# Varying a nanobody against ribosomal protein L23a

The surface of ribosomal protein L23a that this nanobody covers has two parts. One is an exposed strand edge, with backbone groups free to form hydrogen bonds. Beside it lies a largely hydrophobic patch of helices, bordered by charged side chains.

Target sequence: MKKIEDNNTLVFIVDVKANKHQIKQAVKKLYDIDVAKVNTLIRPDGEKKAYVCLAPDYDALDVANKIGII

Starting nanobody: QWQLVESGGGLVQAGGSLRLSCTASGRIDDDYLMGWYRQTAGNEREWVAYIFGTFLMNYADSVKGRFTISRDNAKNTVYLQMNSLKPEDTAVYYCAAYDISDNRGLRASDAYSWGQGTPVTVSS

Modelled complex:
């Protein structure tokens, strides 16, 4: 999992057809957390990234460490 | 418990490509996260990539931009497309499934099921 930036945010690669609602629900289910917002960006190479900002009572680094993917 | 069967490993020159497949004996539904790990002799299994649902993916930094994970639920199969292969990618590749409805975590020890592995050798 890519390390978050200073905005309490997790970064994912998503299918270009995925919308923000699907991404939000998937991340909530996968990590059992609250998501404050989702922003998406399609890179010039066509890859879509999702920037998933966690609710204030969750810390993105702690979540990543708790689930052990890092 | 499902059985996972990997295929597609083999010998390839550096810069080449391989596509690994992992077929499950049971239905892969939306509550399962599917992942790939790899292991070299004397080392712990290293996470490579995962896919949750059909659209949420993440990759280890060492493979990002070169490997693509995908999932075909109709075929109960997860793929790992490996491009621009390097000798450092030489390993036995394992498919894993996680039942996230159990909320047990996503460490290697938390996997619901593992395949037996498919060896990949990248020669220079």
């Amino acid at each position: 999992m890519k390390k978050i930036e200073d905005n309490n945010t997790l970064v994912f690669i998503v299918d270009v057809k995925a919308n923000k609602h699907q991404i939000k629900q998937a991340v909530k289910k996968l990590y059992d957390i609250d998501v404050a917002k989702v922003n998406t960006l399609i890179r010039p190479d066509g890859e879509k990234k999702a920037y998933v900002c966690l609710a204030p009572d969750y810390d993105a680094l702690d979540v990543a460490n708790k689930i052990g993917i890092i | 418990q499902w059985q996972l069967v990997e295929s597609g490993g083999g010998l390839v020159q550096a810069g080449g490509s391989l596509r690994l497949s992992c077929t499950a004996s049971g239905r892969i539904d939306d509550d399962y996260l599917m992942g790939w790990y790899r292991q070299t002799a004397g080392n712990e299994r290293e996470w490579v990539a995962y896919i949750f649902g059909t659209f949420l993916m993440n990759y280890a930094d060492s493979v990002k931009g070169r490997f693509t994970i995908s999932r075909d639920n109709a075929k109960n199969t997860v793929y790992l497309q490996m491009n621009s292969l390097k000798p450092e990618d030489t390993a036995v590749y394992y498919c894993a499934a996680y039942d996230i409805s159990d909320n047990r975590g996503l460490r290697a020890s938390d996997a619901y099921s593992w395949g037996q592995g498919t060896p990949v050798t990248v020669s220079s």

All structures and binding effects described here are computed, not measured. Residues are numbered sequentially along each chain, without an antibody numbering scheme.

In the starting design, the nanobody's CDR2 loop spans both parts. Its F55 and M57 pair with the backbone of target D15 and I13, while its F52 and L56 lean against the helix carrying target A26. CDR1 and CDR3 gather around target K29 and L30. Each mutant is compared with the parent sequence, meaning the best design up to that point.

## M57L

With M57L in CDR2, the nanobody is predicted to bind more weakly. The methionine pairs with the backbone of target I13 and rests against I13 and V14. The leucine mutant has no reliable modelled placement, so its contacts cannot explain the loss, though a branched side chain may fit the strand less well. M57 stays.

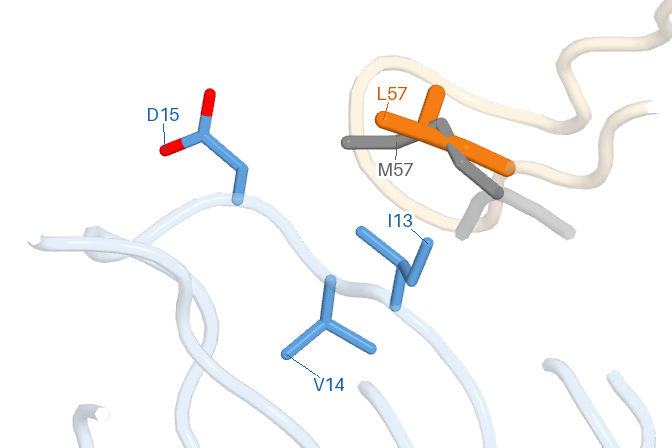
M57L beside target I13, V14 and D15, with the old side chain in gray, the new one in orange and target residues in blue. Dashes in these pictures mark polar contacts in a single prediction; the discussion ignores those that don't recur across predictions.

## N58I

One position along, N58I gives a predicted loss. The asparagine touches target M1, at the start of the chain. Isoleucine replaces its polar amide with a branched hydrocarbon, but the resulting complex is too uncertain to show what that does. The parent sequence is unchanged.

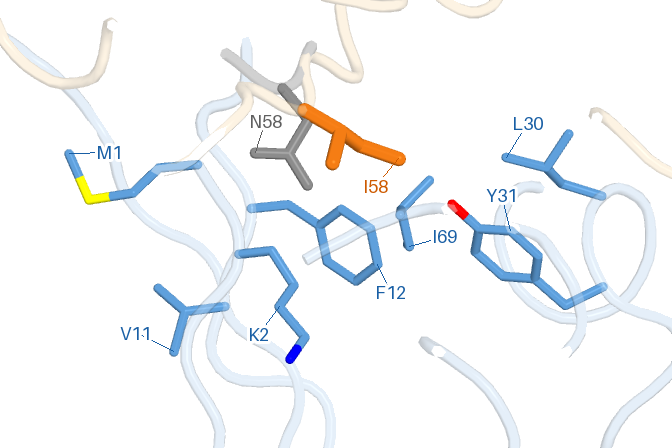
N58I among target residues including M1, K2, V11 and F12.

## N58Q and L106F

When N58Q in CDR2 is combined with L106F in CDR3, the modelled interface improves. The longer glutamine keeps target M1, reaches K2 and F12, and hydrogen bonds to the V11 backbone. The phenylalanine retains leucine's contacts with target L30 and I69 and adds Y31 and I67, along with a main-chain hydrogen bond to I67. Either change could be responsible, and both are carried forward.

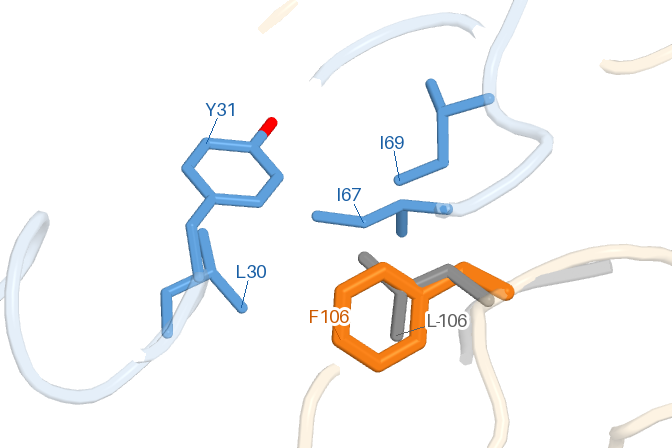
L106F with target L30, Y31, I67 and I69.

## I28L and Q58E

Pairing I28L in CDR1 with Q58E in CDR2 brings a large predicted loss. Binder I28 has no lasting contact with the target, whereas Q58 bonds to the backbone of target V11. That makes the glutamate the likelier cause, but this mutant cannot separate the mutations, and its position on the target is unresolved. Neither is kept.

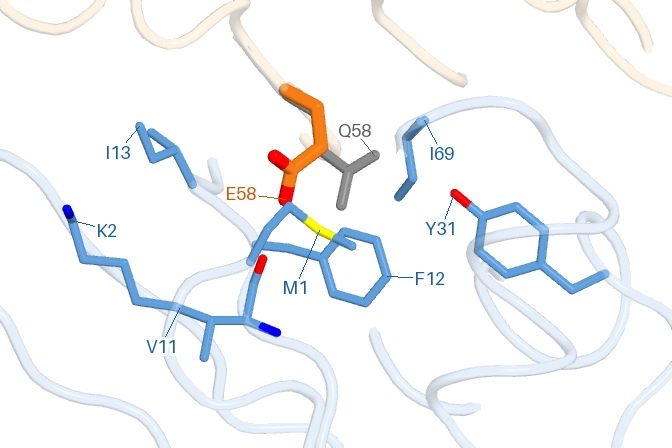
Q58E near target M1, K2, V11 and F12.

## Q58N and N103G

The mutant carrying Q58N in CDR2 and N103G in CDR3 is less likely to bind, by the model. Asparagine at 58 hydrogen bonds to the backbone of target M1 and V11, but no longer reaches K2 or F12. Glycine at 103 removes a glancing contact with target D32 and may loosen the loop. Shorter reach or extra flexibility could each contribute, and both mutations are dropped.

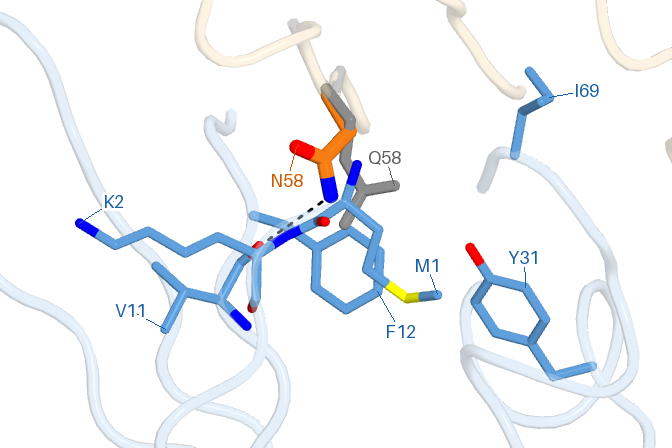
Q58N with target M1, K2, V11 and F12.

## F52R

F52R in CDR2 makes the modelled interface deteriorate sharply. The phenylalanine ring lies across target A26, K29 and L30, and no dependable arrangement emerges for the arginine mutant. A positive charge is probably ill suited to a hydrophobic spot beside a lysine. F52 remains.

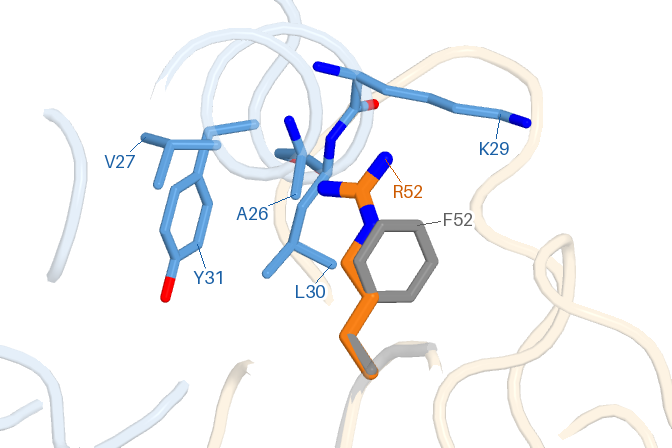
F52R laid onto the pose of the parent sequence, near target A26, K29 and L30.

## Q58E

On its own, Q58E gives a nanobody predicted to bind far more weakly, so the earlier loss does not require I28L. Glutamate resembles glutamine in shape but cannot donate a hydrogen bond to the target V11 backbone, and it would put a charge against target F12. These are inferences, since the model cannot place this mutant with confidence. Q58 is retained.

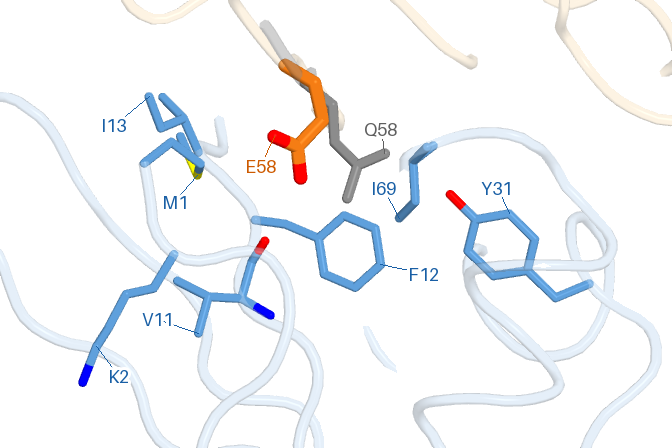
Q58E alongside target K2, V11, F12 and I13.

## Q58I

At the same CDR2 position, Q58I produces a predicted loss. Isoleucine touches target K3 and F12 but gives up M1, K2 and the bond to V11. Nearby, binder W47 gains target K3, while binder Y50 loses target L30 and Y31, and binder L56 loses target A26. Hydrophobic contact alone seems a poor substitute for the amide, so glutamine stays.

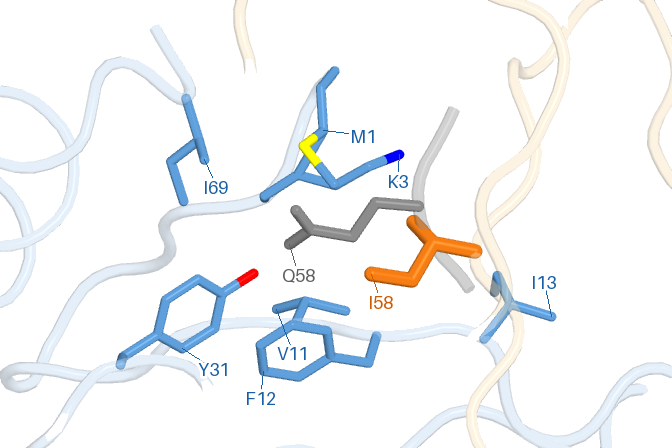
Q58I amid target M1, K3, V11 and F12.

## Y50W and M57I

Together, the CDR2 mutations Y50W and M57I leave the design predicted to bind more weakly. Tryptophan keeps target I69 but loses tyrosine's contact with L30 and its hydrogen bond to Y31. Isoleucine preserves the backbone pairing with target I13 but lets go of V14.

New contacts from binder F55 to target D15 and binder K64 to target M1 apparently do not compensate. The loss cannot be assigned to one mutation, and neither goes forward.

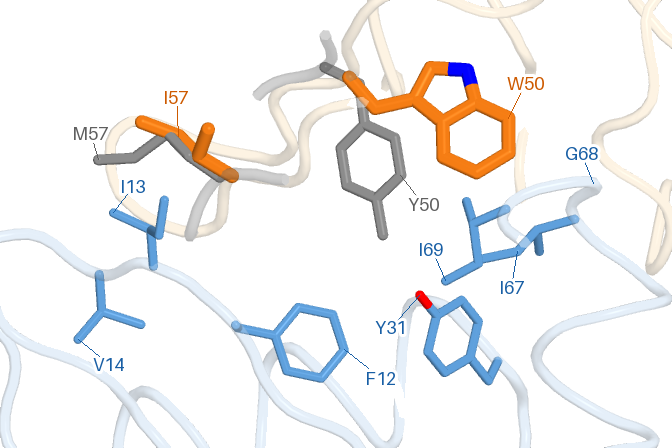
Y50W and M57I with target I13, V14, Y31 and I69.

## D31E

D31E in CDR1 leaves predicted binding about the same. Aspartate and glutamate both form a salt bridge with target K29, whose flexible side chain can presumably accommodate either length. The parent sequence keeps D31.

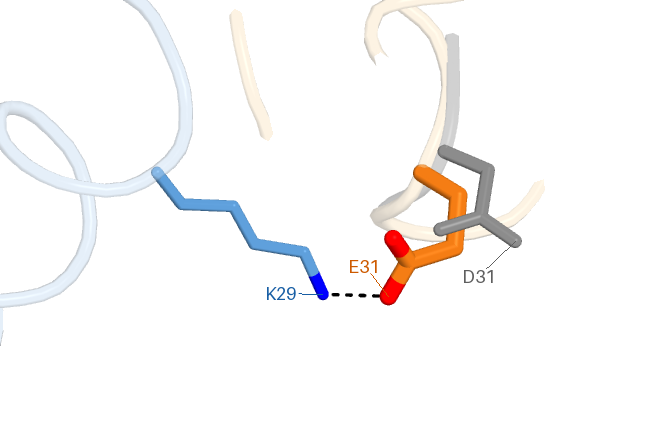
D31E next to target K29.

## S101R

A predicted gain follows from S101R in CDR3. Neither serine nor arginine holds a steady contact with the target, so there is no direct explanation. The differences lie elsewhere: binder W47 and Q58 now touch target K3, and binder K64 meets target M1 while escaping the like charge of target K2. The nanobody may be settling a little differently. R101 joins the parent sequence.

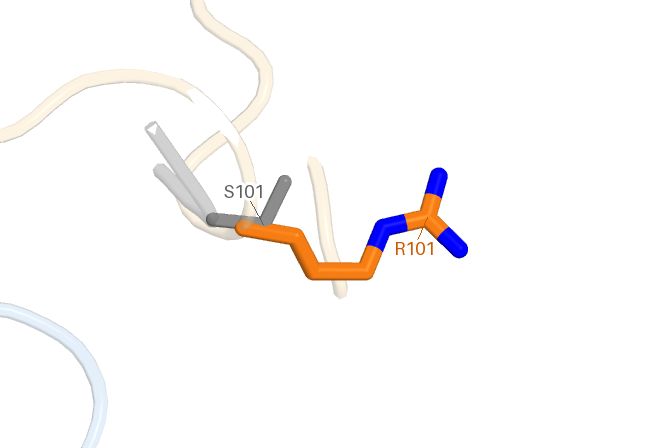
S101R, with no target residue close enough to be drawn.

## F106Y

With F106Y in CDR3, the modelled interface holds roughly level. Both rings contact target L30, Y31 and I67. Tyrosine gains a hydrogen bond to the target L30 backbone, but the main-chain bond to I67 disappears, as does the contact between binder I100 and target L30. The changes may cancel out, and F106 stays.

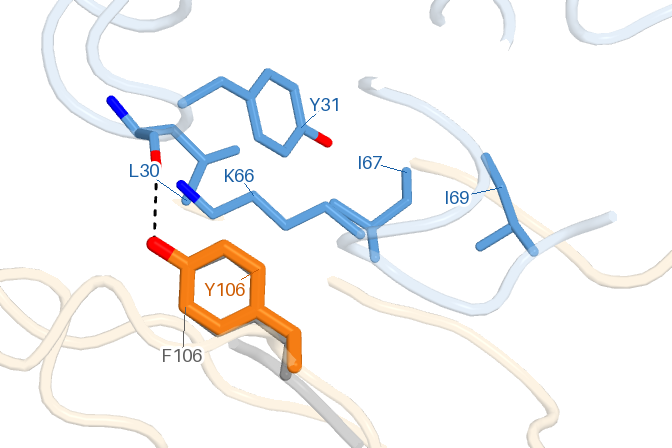
F106Y against target L30, Y31 and I67.

## L56M

The CDR2 mutant L56M is predicted to bind more weakly. Methionine keeps leucine's contacts with target F12, A26 and V27 and even adds V14, so the contacts do not account for the result. Perhaps the less flexible leucine fills this space between strand and helix at a lower cost. L56 is kept.

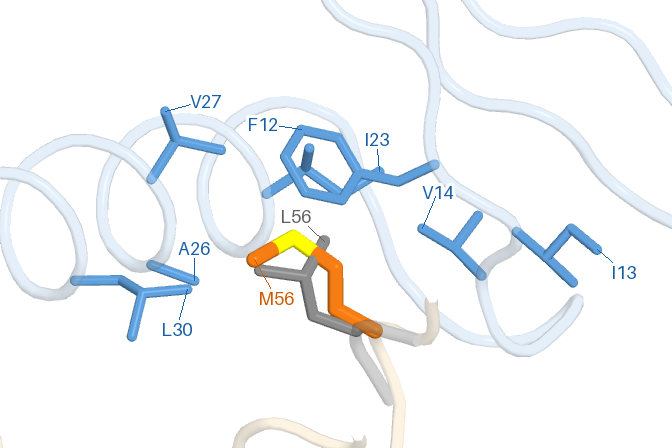
L56M among target F12, V14, A26 and V27.

## M57L in the current parent sequence

In this background, M57L causes a large predicted loss. Leucine keeps both the backbone bond and the contact with target I13, but loses V14, as isoleucine does. Binder Q58 also parts from target K3, although binder F55 gains target D15. Methionine's long, unbranched chain seems to suit this strand better, and it remains in place.

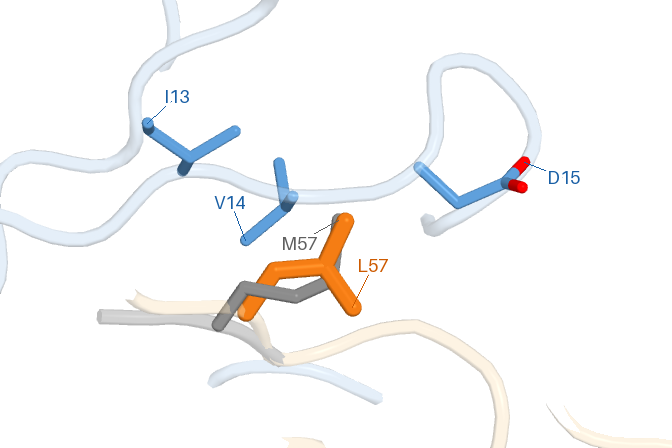
M57L along target I13, V14 and D15.

## Y50N

Y50N in CDR2 makes the nanobody less likely to bind, by the model. Tyrosine hydrogen bonds to target Y31, while the much shorter asparagine makes no stable contact. Binder Q58 picks up a bond to Y31, but binder W47 and Q58 lose target K3, and binder K64 loses target M1. Removing the ring appears to unsettle its neighbours, and the mutation is dropped.

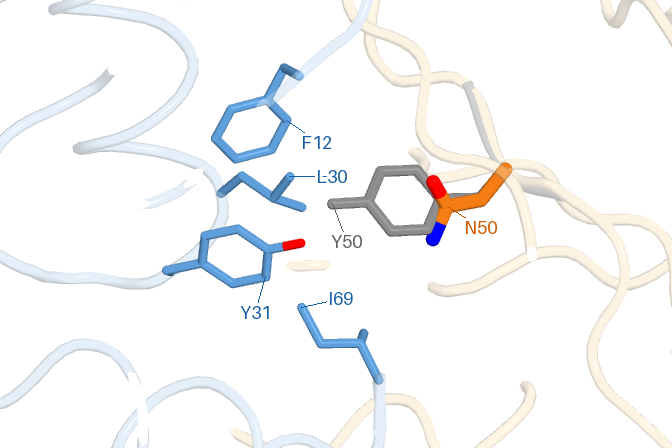
Y50N with target F12, L30, Y31 and I69.

## G53M

With G53M in CDR2, the nanobody is predicted to bind more tightly. Glycine has no side chain and makes no lasting contact here, whereas methionine reaches target A26. Binder D30 also gains a backbone hydrogen bond with target K29, though binder F55 loses target I23 and binder R107 loses target G68. Covering more of the hydrophobic helix face plausibly outweighs those losses. M53 is carried forward.

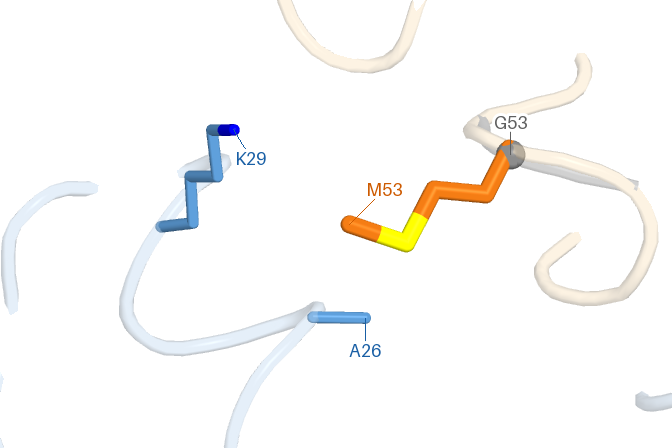
G53M beside target A26 and K29.

## F52L

The modelled interface deteriorates greatly with F52L in CDR2. Leucine still touches target A26 and L30 but no longer reaches K29. Taken with the arginine mutant, this suggests that the site calls for a broad, flat ring as well as hydrophobicity. The parent sequence keeps F52.

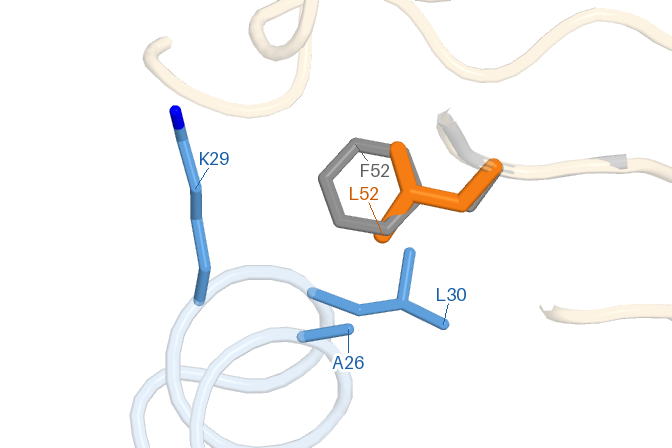
F52L facing target A26, K29 and L30.

## The design with G53M, N58Q, S101R and L106F

The best design of the series carries these four mutations. It is predicted to bind far more tightly than the starting nanobody, and its interface is modelled with confidence.

Final sequence: QWQLVESGGGLVQAGGSLRLSCTASGRIDDDYLMGWYRQTAGNEREWVAYIFMTFLMQYADSVKGRFTISRDNAKNTVYLQMNSLKPEDTAVYYCAAYDIRDNRGFRASDAYSWGQGTPVTVSS

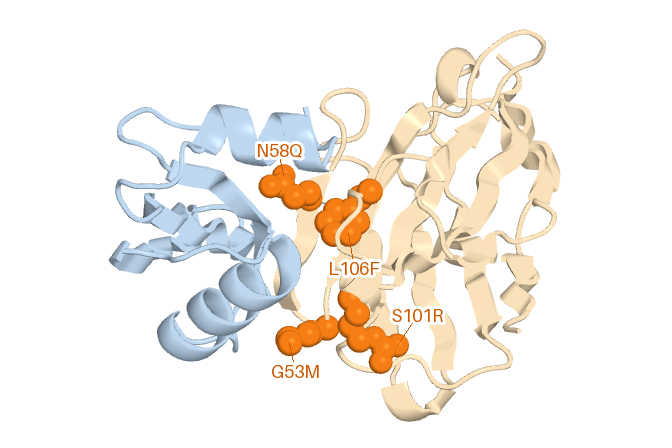
The whole final complex, with the target in pale blue, the binder in pale orange and side chains that differ from the start as orange spheres.

## What this target wants from a binder

The predictions favor an interface carried mainly by CDR2. Along the target's strand edge, binder F55 and M57 supply backbone pairing, with methionine preferred at 57, where it touches both target I13 and V14. Binder position 58 does best with glutamine, a neutral amide long enough to reach target F12 while bonding to the V11 backbone.

Over the helices, the predictions favor well-fitted hydrophobic side chains: phenylalanine at binder position 52, methionine at 53 and leucine at 56, all meeting target A26, with tyrosine at 50 near target Y31 and I69. Other positions allow a choice. Phenylalanine and tyrosine serve about equally at binder position 106, and either acidic residue at 31 can pair with target K29.

The changes to avoid, by the model, are a negative charge at binder position 58, leucine at 57 and removal of the ring at 52, with lesser penalties for isoleucine at 58, asparagine at 50 and methionine at 56. At the centre of this interface, even swapping one hydrophobic side chain for another can bring a large predicted loss.